Editing a minibinder against a RelE/ParE family toxin

The target was a RelE/ParE family toxin from a type II toxin-antitoxin system of Chitinophagaceae. Its site combined a helical surface, running from Ala9 to Pro24, with a neighboring strand from Glu61 to His69 that mixed hydrophobic residues with arginines. All structures and outcomes here were predictions, with no measured affinity behind them.

Target sequence: MFQDSPQNARKVRDDIIALTRKLPSNPGKYAPDKYKENNDGSYRAFEKHKYRIVYRILENEIRILRVRHTKMEPLPY

Starting binder, 77 residues: MSEEEIEKRRKERNKKLKKKLVKAMKEAKKEGTPKAEIYEISLEIQEELIEEAISEGFAFQEEEDLEEVEKELEKEE

Computed backbone of the complex, before any changes:
Amino acid sequence: MFQDSPQNARKVRDDIIALTRKLPSNPGKYAPDKYKENNDGSYRAFEKHKYRIVYRILENEIRILRVRHTKMEPLPY
Amino acid sequence: MSEEEIEKRRKERNKKLKKKLVKAMKEAKKEGTPKAEIYEISLEIQEELIEEAISEGFAFQEEEDLEEVEKELEKEE
């Protein structure tokens, strides 16, 4: 079950979005993503509400690469 | 839904996402937008990945160079 209730789904979405909106002021807040092979330190991840969010710090953007429910098997990339 | 149908939907969403990112990056270069604001704009556009992952358990985008995507889109215009 990923979401059974519209109110819960909206809260999960809003909470995760709020965390991403804080990234511009501190892009390196979260640790390098352990599932990224050959990570040069730019691939970062955080977890919220049983979702893992992977992003990359680039010169002119922050790129969201993966958003995964933690029940799913993590796959290196 | 079949694996082929899932893959087709993901590719279509990725294409739309990249078009939005390219347009925002192009406008930011033209306007001299501050780096922090570029990060904010980029992340806002990418919130749709979060919504997709909450609905489906997983969402991702391929890591493509937006400057190369921009050149390909100009050929289509």
């Amino acid at each position: 079950m990923f979401q059974d209730s519209p109110q819960n789904a909206r809260k999960v979405r809003d909470d995760i979005i709020a965390l991403t909106r804080k990234l511009p002021s501190n892009p390196g807040k979260y640790a390098p993503d352990k599932y990224k092979e050959n990570n040069d330190g730019s691939y970062r991840a955080f977890e919220k509400h049983k979702y893992r969010i992977v992003y990359r710090i680039l010169e002119n953007e922050i790129r969201i690469l993966r958003v995964r429910h933690t029940k799913m098997e993590p796959l290196p990339y | 839904m079949s694996e082929e149908e899932i893959e087709k939907r993901r590719k279509e969403r990725n294409k739309k996402l990249k078009k939005k990112l390219v347009k925002a990056m192009k406008e930011a270069k033209k306007e001299g937008t501050p780096k922090a604001e570029i990060y904010e704009i980029s992340l806002e556009i990418q919130e749709e990945l979060i919504e997709e992952a909450i609905s489906e358990g997983f969402a991702f985008q391929e890591e493509e160079d937006l400057e190369e995507v921009e050149k390909e889109l100009e050929k289509e215009e």

The binder laid its second helix across the site, then paired a short strand with the target's strand before turning into a third helix. A script chose the edits, and each round was compared with the incumbent, the best design up to that point. Residues below belong to the binder unless labeled as the target's.

Round 1 made p.Thr33Leu + p.Ile38Lys and ranked better than the starting design. On the second helix, Ile38 had only grazed target Asn60, whereas lysine hydrogen-bonded to it, so a polar tip plausibly suited this rim of the site. Loop position 33 had no lasting target contact as either residue, though its share of the gain could not be separated. Both edits entered the incumbent.

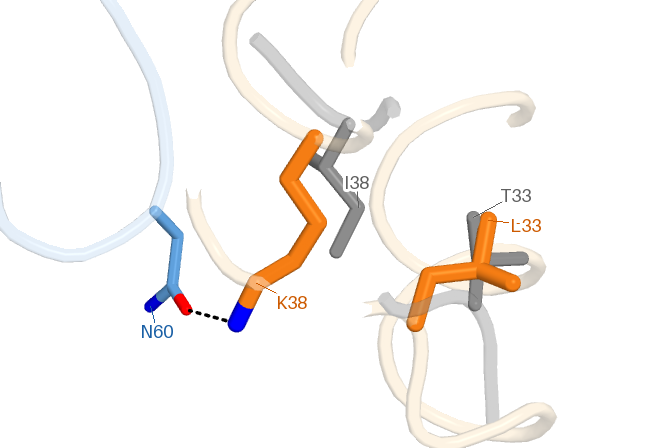
Edits p.Ile38Lys and p.Thr33Leu with target Asn60, showing old side chains in gray, new ones in orange and target residues in blue. The close-ups each come from a single predicted structure, whose polar contacts are dashed; the description keeps to bonds found in a majority of the models.

In round 2, p.Lys11Ala + p.Ser55Ile ranked about level with the incumbent. Position 11, in the first helix, stayed away from the target. Ser55 had also been free, and isoleucine there merely brushed target Met1 and Phe2, apparently too lightly to matter. Neither edit was kept.

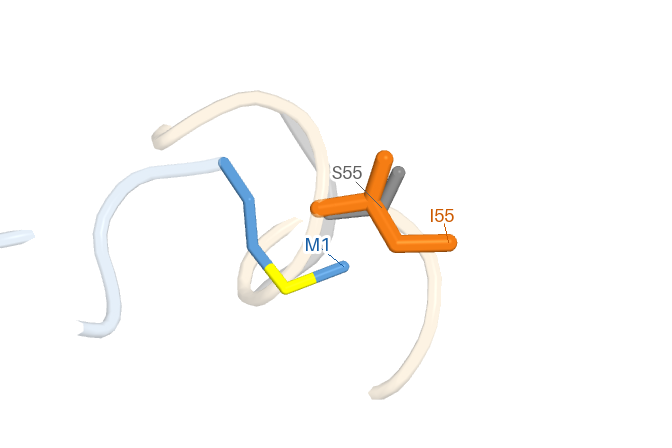
Edit p.Ser55Ile near target Met1.

Round 3 tried p.Ile50Lys + p.Glu70Arg, which ranked far worse. The variant could not be placed reliably on the target, so its contacts were unknown. Ile50 had rested against target Ile16 and Ile17, while Glu70, in the third helix, had scarcely reached target Leu58. The cost of burying a charge in that hydrophobic patch was the likelier cause, although the pair was not tested separately.

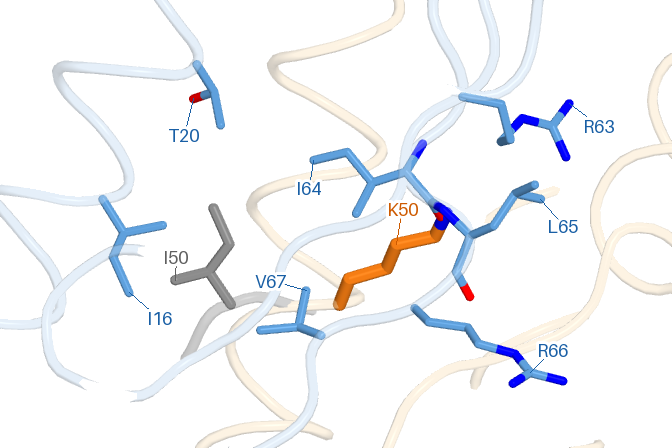
Edit p.Ile50Lys, overlaid on the earlier design's pose, with target Ile16, Thr20 and Arg63 through Val67.

The edits of round 4, p.Ala36Gly + p.Gln61Leu, were computed to be unfavorable. In the binder's strand, leucine kept Gln61's backbone pairing with target Leu65 but lost the hydrogen bonds to target Arg63 and the backbone of target Ile64, having no polar group in its side chain. Glycine gave up most of Ala36's contact with target Pro24 and may also have loosened the second helix.

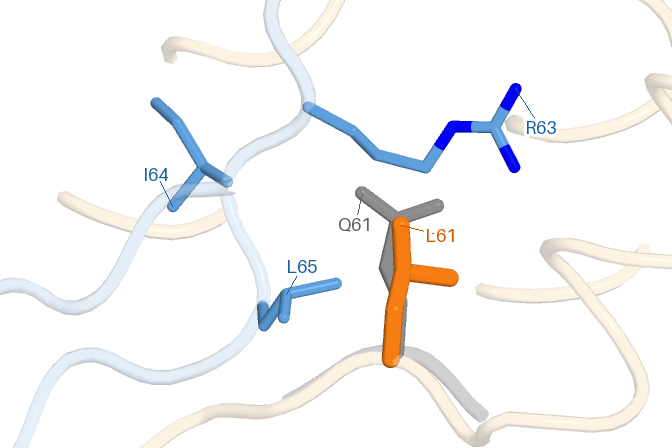
Edit p.Gln61Leu beside target Arg63, Ile64 and Leu65.

With p.Lys38Arg + p.Ser42Lys, round 5 ranked much worse and yielded no trustworthy model of the complex. Ser42 had fitted against target Glu61 while hydrogen-bonding to the backbone of target Ile62, a close approach that probably left little room for lysine. Arginine could in principle have kept Lys38's bond to target Asn60, but its effect remained unknown.

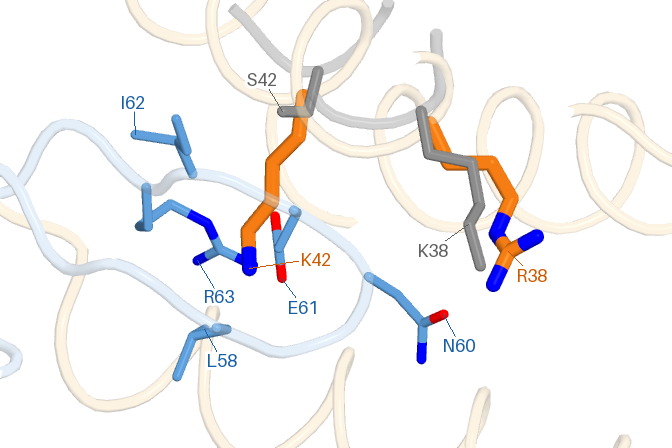
Edits p.Ser42Lys and p.Lys38Arg, overlaid on the earlier design's pose, with target Leu58 and Asn60 through Arg63.

Round 6 introduced p.Lys18Leu + p.Leu66Met, and the result ranked better. In the third helix, Leu66 had touched target Arg63 and Leu65, while methionine retained only the arginine. Position 18 had no persistent contact before or after. Elsewhere, Met25 settled against target Glu61, and Lys29 and Lys38 against target Asn60, though Leu21 and Gln61 lost hold of target Arg63. A small resettling of the helices may have helped, but the contacts offered no clear explanation. This variant became the incumbent.

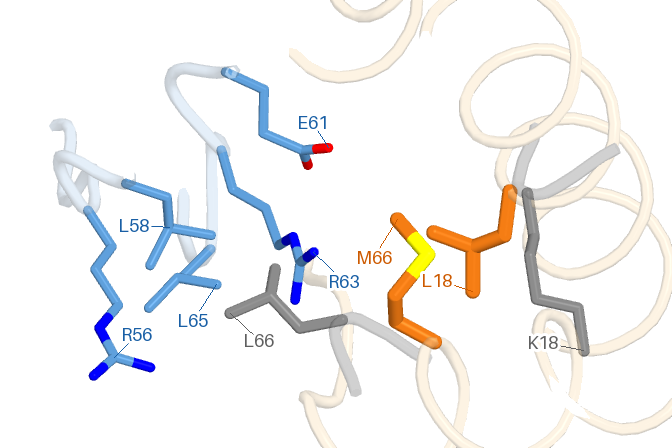
Edits p.Leu66Met and p.Lys18Leu with target Arg56, Leu58, Glu61, Arg63 and Leu65.

For round 7, p.Glu47Met + p.Gln61Arg was computed to be strongly unfavorable. Methionine lay against target Ile17, Thr20 and Arg21 but gave up Glu47's salt bridge to that arginine, which Glu44 took over. Arg61 lost both of glutamine's links, to the backbones of target Ile64 and Leu65. With the salt bridge replaced, the loosened strand seemed the more probable cause.

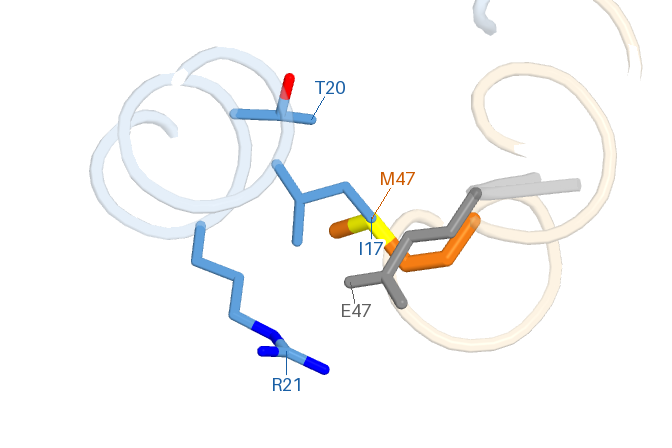
Edit p.Glu47Met facing target Ile17, Thr20 and Arg21.

Round 8, p.Tyr39Arg + p.Gln61Glu, ranked far below the incumbent. Tyr39, on the second helix, had spanned target Pro24, Pro27, Asn60, Glu61 and Ile62. Arginine preserved its hydrogen bond to the backbone of target Leu58 but lost target Pro27 and Asn60. Glu61 forfeited both backbone links and only skimmed target Arg66. Glutamate matches glutamine in shape but lacks its side-chain hydrogen-bond donor, which suggested that the amide mattered.

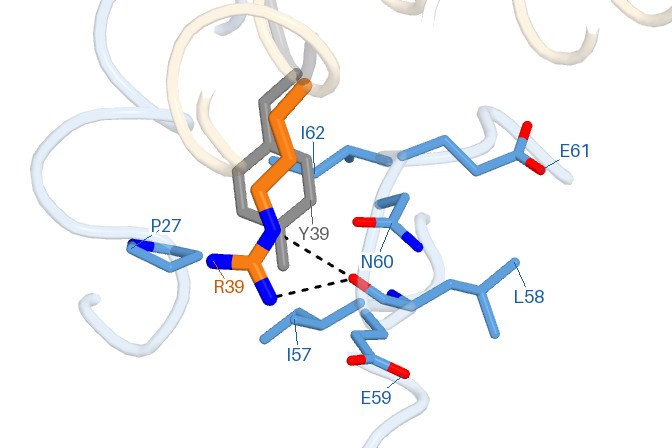
Edit p.Tyr39Arg among target Pro27 and Ile57 through Ile62.

In round 9, p.Lys38Gly + p.Glu56Val came out unfavorable. Glycine erased the lysine's hydrogen bond and packing with target Asn60, and is also a poor helix former. Position 56 hardly reached target Phe2 with either side chain. The result agreed with a useful role for Lys38 without isolating it.

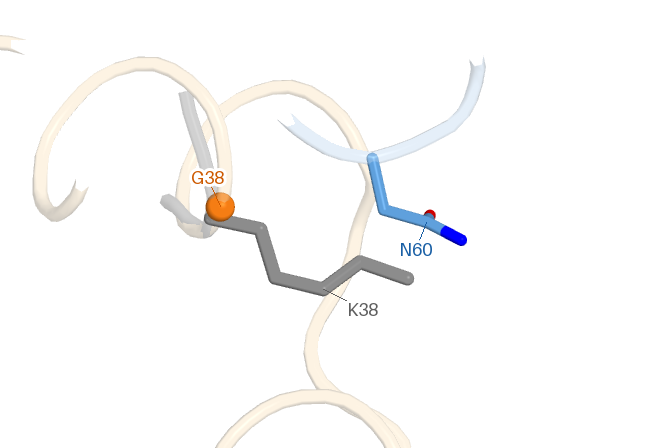
Edit p.Lys38Gly next to target Asn60.

Round 10 placed p.Ala59Pro + p.Phe60Tyr in the strand and ranked worse. Proline, which has no backbone NH, lost Ala59's pairing with target Val67 and touched target Met72 instead. Tyr60 kept phenylalanine's contact with target Arg66, added target Leu65 and took up the bond to target Val67, but Gly57 lost its backbone bond to target His69. The strand appeared to have slipped into a poorer alignment.

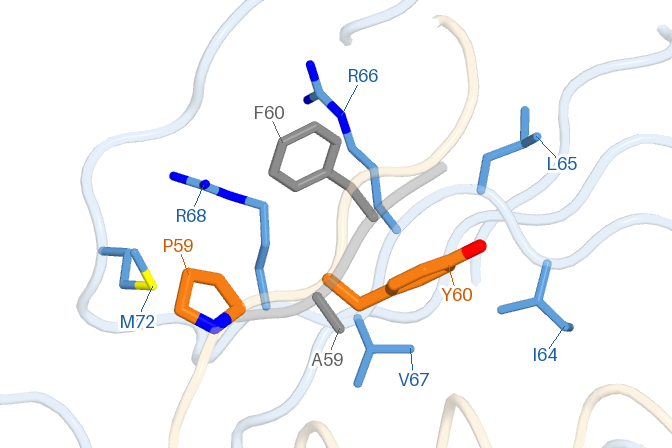
Edits p.Phe60Tyr and p.Ala59Pro along target Ile64 through Arg68 and Met72.

The combination p.Tyr39Arg + p.Phe60Tyr ranked worse in round 11. Tyr60 lay against target Arg66 just as phenylalanine had. Arg39 again failed to cover target Pro27 and Asn60, and Lys38 lost its hydrogen bond to that asparagine. The drop was smaller than in round 8, suggesting that p.Gln61Glu had cost more there than p.Phe60Tyr did here.

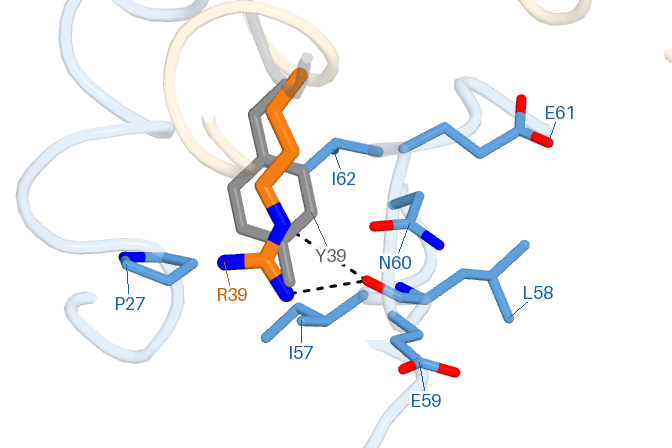
Edit p.Tyr39Arg with target Pro27 and Ile57 through Ile62.

Round 12 tested p.Tyr39Met + p.Leu49Ile, an unfavorable pair by computation. Methionine reached both target prolines but lost target Asn60 and the bond to the backbone of target Leu58. Farther along the helix, isoleucine kept Leu49's contact with target Ile64. Arginine had supplied tyrosine's hydrogen bond and methionine most of its packing, so the position seemed to want both.

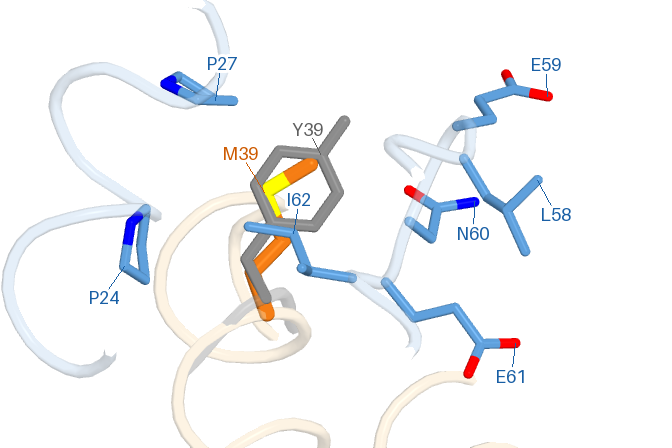
Edit p.Tyr39Met with target Pro24, Pro27 and Leu58 through Ile62.

In round 13, p.Leu49Trp + p.Phe60Trp ranked much worse. The tryptophans kept their predecessors' partners, target Ile64 and Arg66 respectively, and gained none. Nearby contacts were reshuffled, with Ile50 trading target Ile16 for target Ile64 and Leu43 leaving target Leu23. The added bulk may have disturbed the seating of the helix, though the contacts did not fully account for so large a drop.

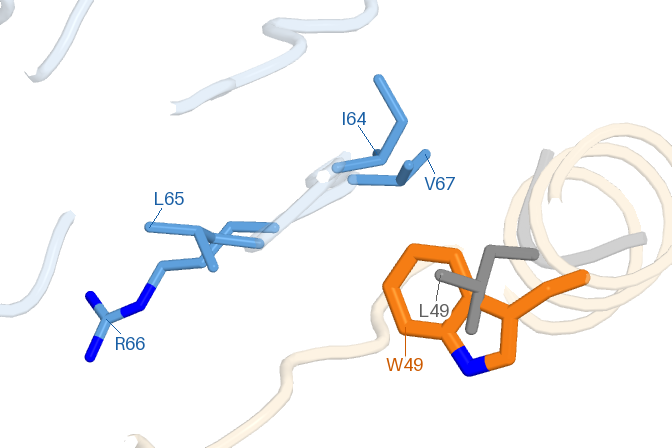
Edit p.Leu49Trp beside target Ile64 through Val67.

Round 14 paired p.Leu21Tyr + p.Leu49Val and was computed to be highly unfavorable. From the first helix, tyrosine turned Leu21's faint touch on target Glu61 into packing and a hydrogen bond. The shorter Val49, however, fell away from target Ile64, and Gly57 lost its bond to target His69. A new contact at the rim evidently did not rescue the pair.

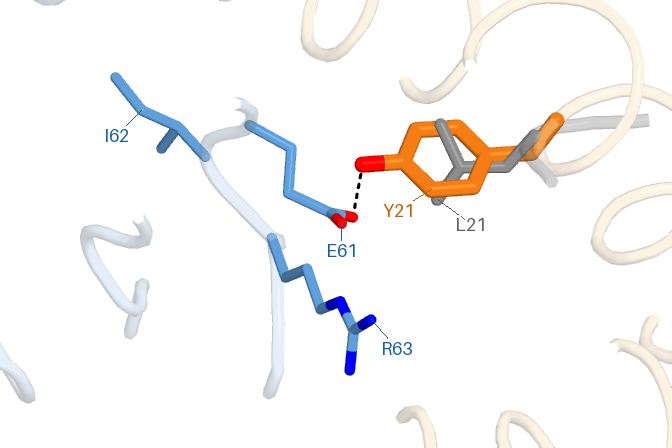
Edit p.Leu21Tyr near target Glu61, Ile62 and Arg63.

Round 15 brought p.Leu49Val + p.Phe58His, which ranked worse. This time valine did reach target Ile64, and histidine kept the contacts that Phe58 had made from the strand with target Arg68 and Met72. Smaller side chains may have buried less surface, but the retained contacts left the loss unexplained.

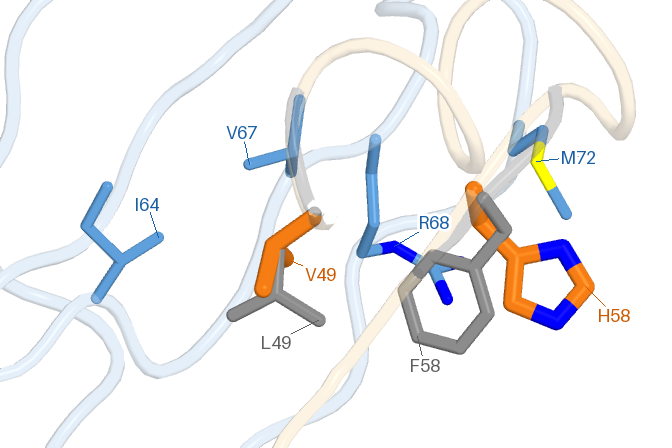
Edits p.Phe58His and p.Leu49Val with target Ile64, Val67, Arg68 and Met72.

In round 16, p.Glu40Asp + p.Met66Glu was computed to be unfavorable. On the second helix, aspartate made firmer contact with target Pro24 than Glu40 had. Glu66 replaced methionine's packing against target Arg63 with a salt bridge, but also came close to target Glu61. Repulsion between those acids may have offset the bridge, and aspartate's weak helix preference could have contributed.

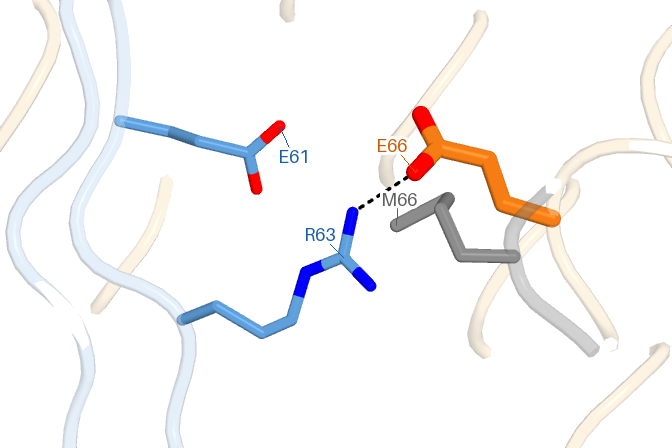
Edit p.Met66Glu with target Glu61 and Arg63.

Round 17, p.Glu51Asp + p.Gly57Ile, ranked far worse, and the binder shifted on the target. Asp51 kept glutamate's contact with target Arg13 and added a salt bridge. In the loop leading into the strand, Ile57 touched target Tyr51 but lost glycine's backbone bond to target His69, while Phe58 moved from target Arg68 toward target Ala9. The turn probably needed a backbone shape that glycine adopts easily and isoleucine does not.

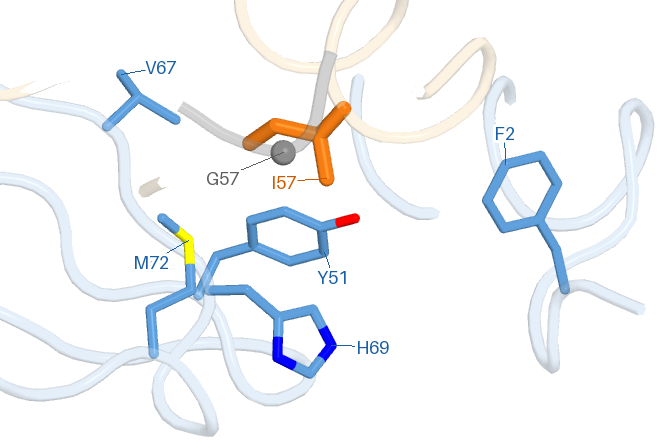
Edit p.Gly57Ile among target Phe2, Tyr51, Val67, His69 and Met72.

The best design overall was the incumbent from round 6, carrying p.Lys18Leu + p.Thr33Leu + p.Ile38Lys + p.Leu66Met. It ranked better than the start, and its interface was predicted with confidence.

Final sequence: MSEEEIEKRRKERNKKLLKKLVKAMKEAKKEGLPKAEKYEISLEIQEELIEEAISEGFAFQEEEDMEEVEKELEKEE

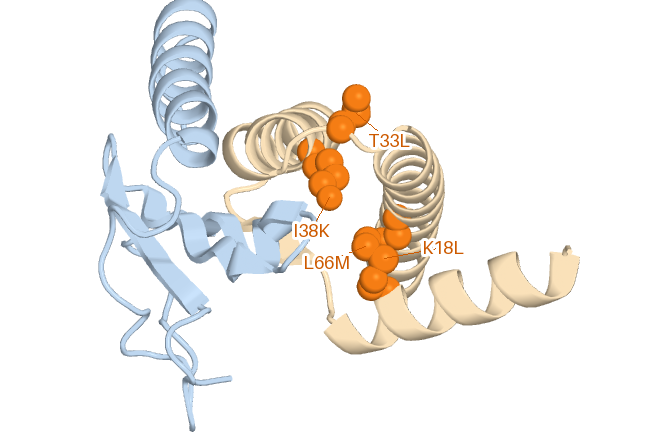
The whole final complex, with the target in pale blue, the binder in pale orange and side chains that differ from the start as orange spheres.

Because edits came in pairs, the preferences at single positions remained inferences. On the second helix, the predictions favored a hydrophobic face of Leu43, Leu49, Ile50 and Ile54 over the target's helical surface and Ile64. They also favored Tyr39 for both its ring and its hydroxyl, a small polar Ser42, and Lys38 within reach of target Asn60. Gln46, bonded to the backbones of target Ile62 and Ile64, and Glu63, paired with target Arg56 and Tyr43, were part of the modelled interface but were never edited. Along the strand, the predictions favored Gly57 at the turn, an intact backbone at Ala59, phenylalanines at 58 and 60 against the target's arginines, and the amide of Gln61. Methionine at 66 fitted beside target Arg63.

The predictions argued against a charge at 50, a long side chain at 42, reshaping Leu49, an acid near target Glu61, and anything that broke the strand pairing. New salt bridges or hydrogen bonds at the edges did not compensate when established contacts were lost.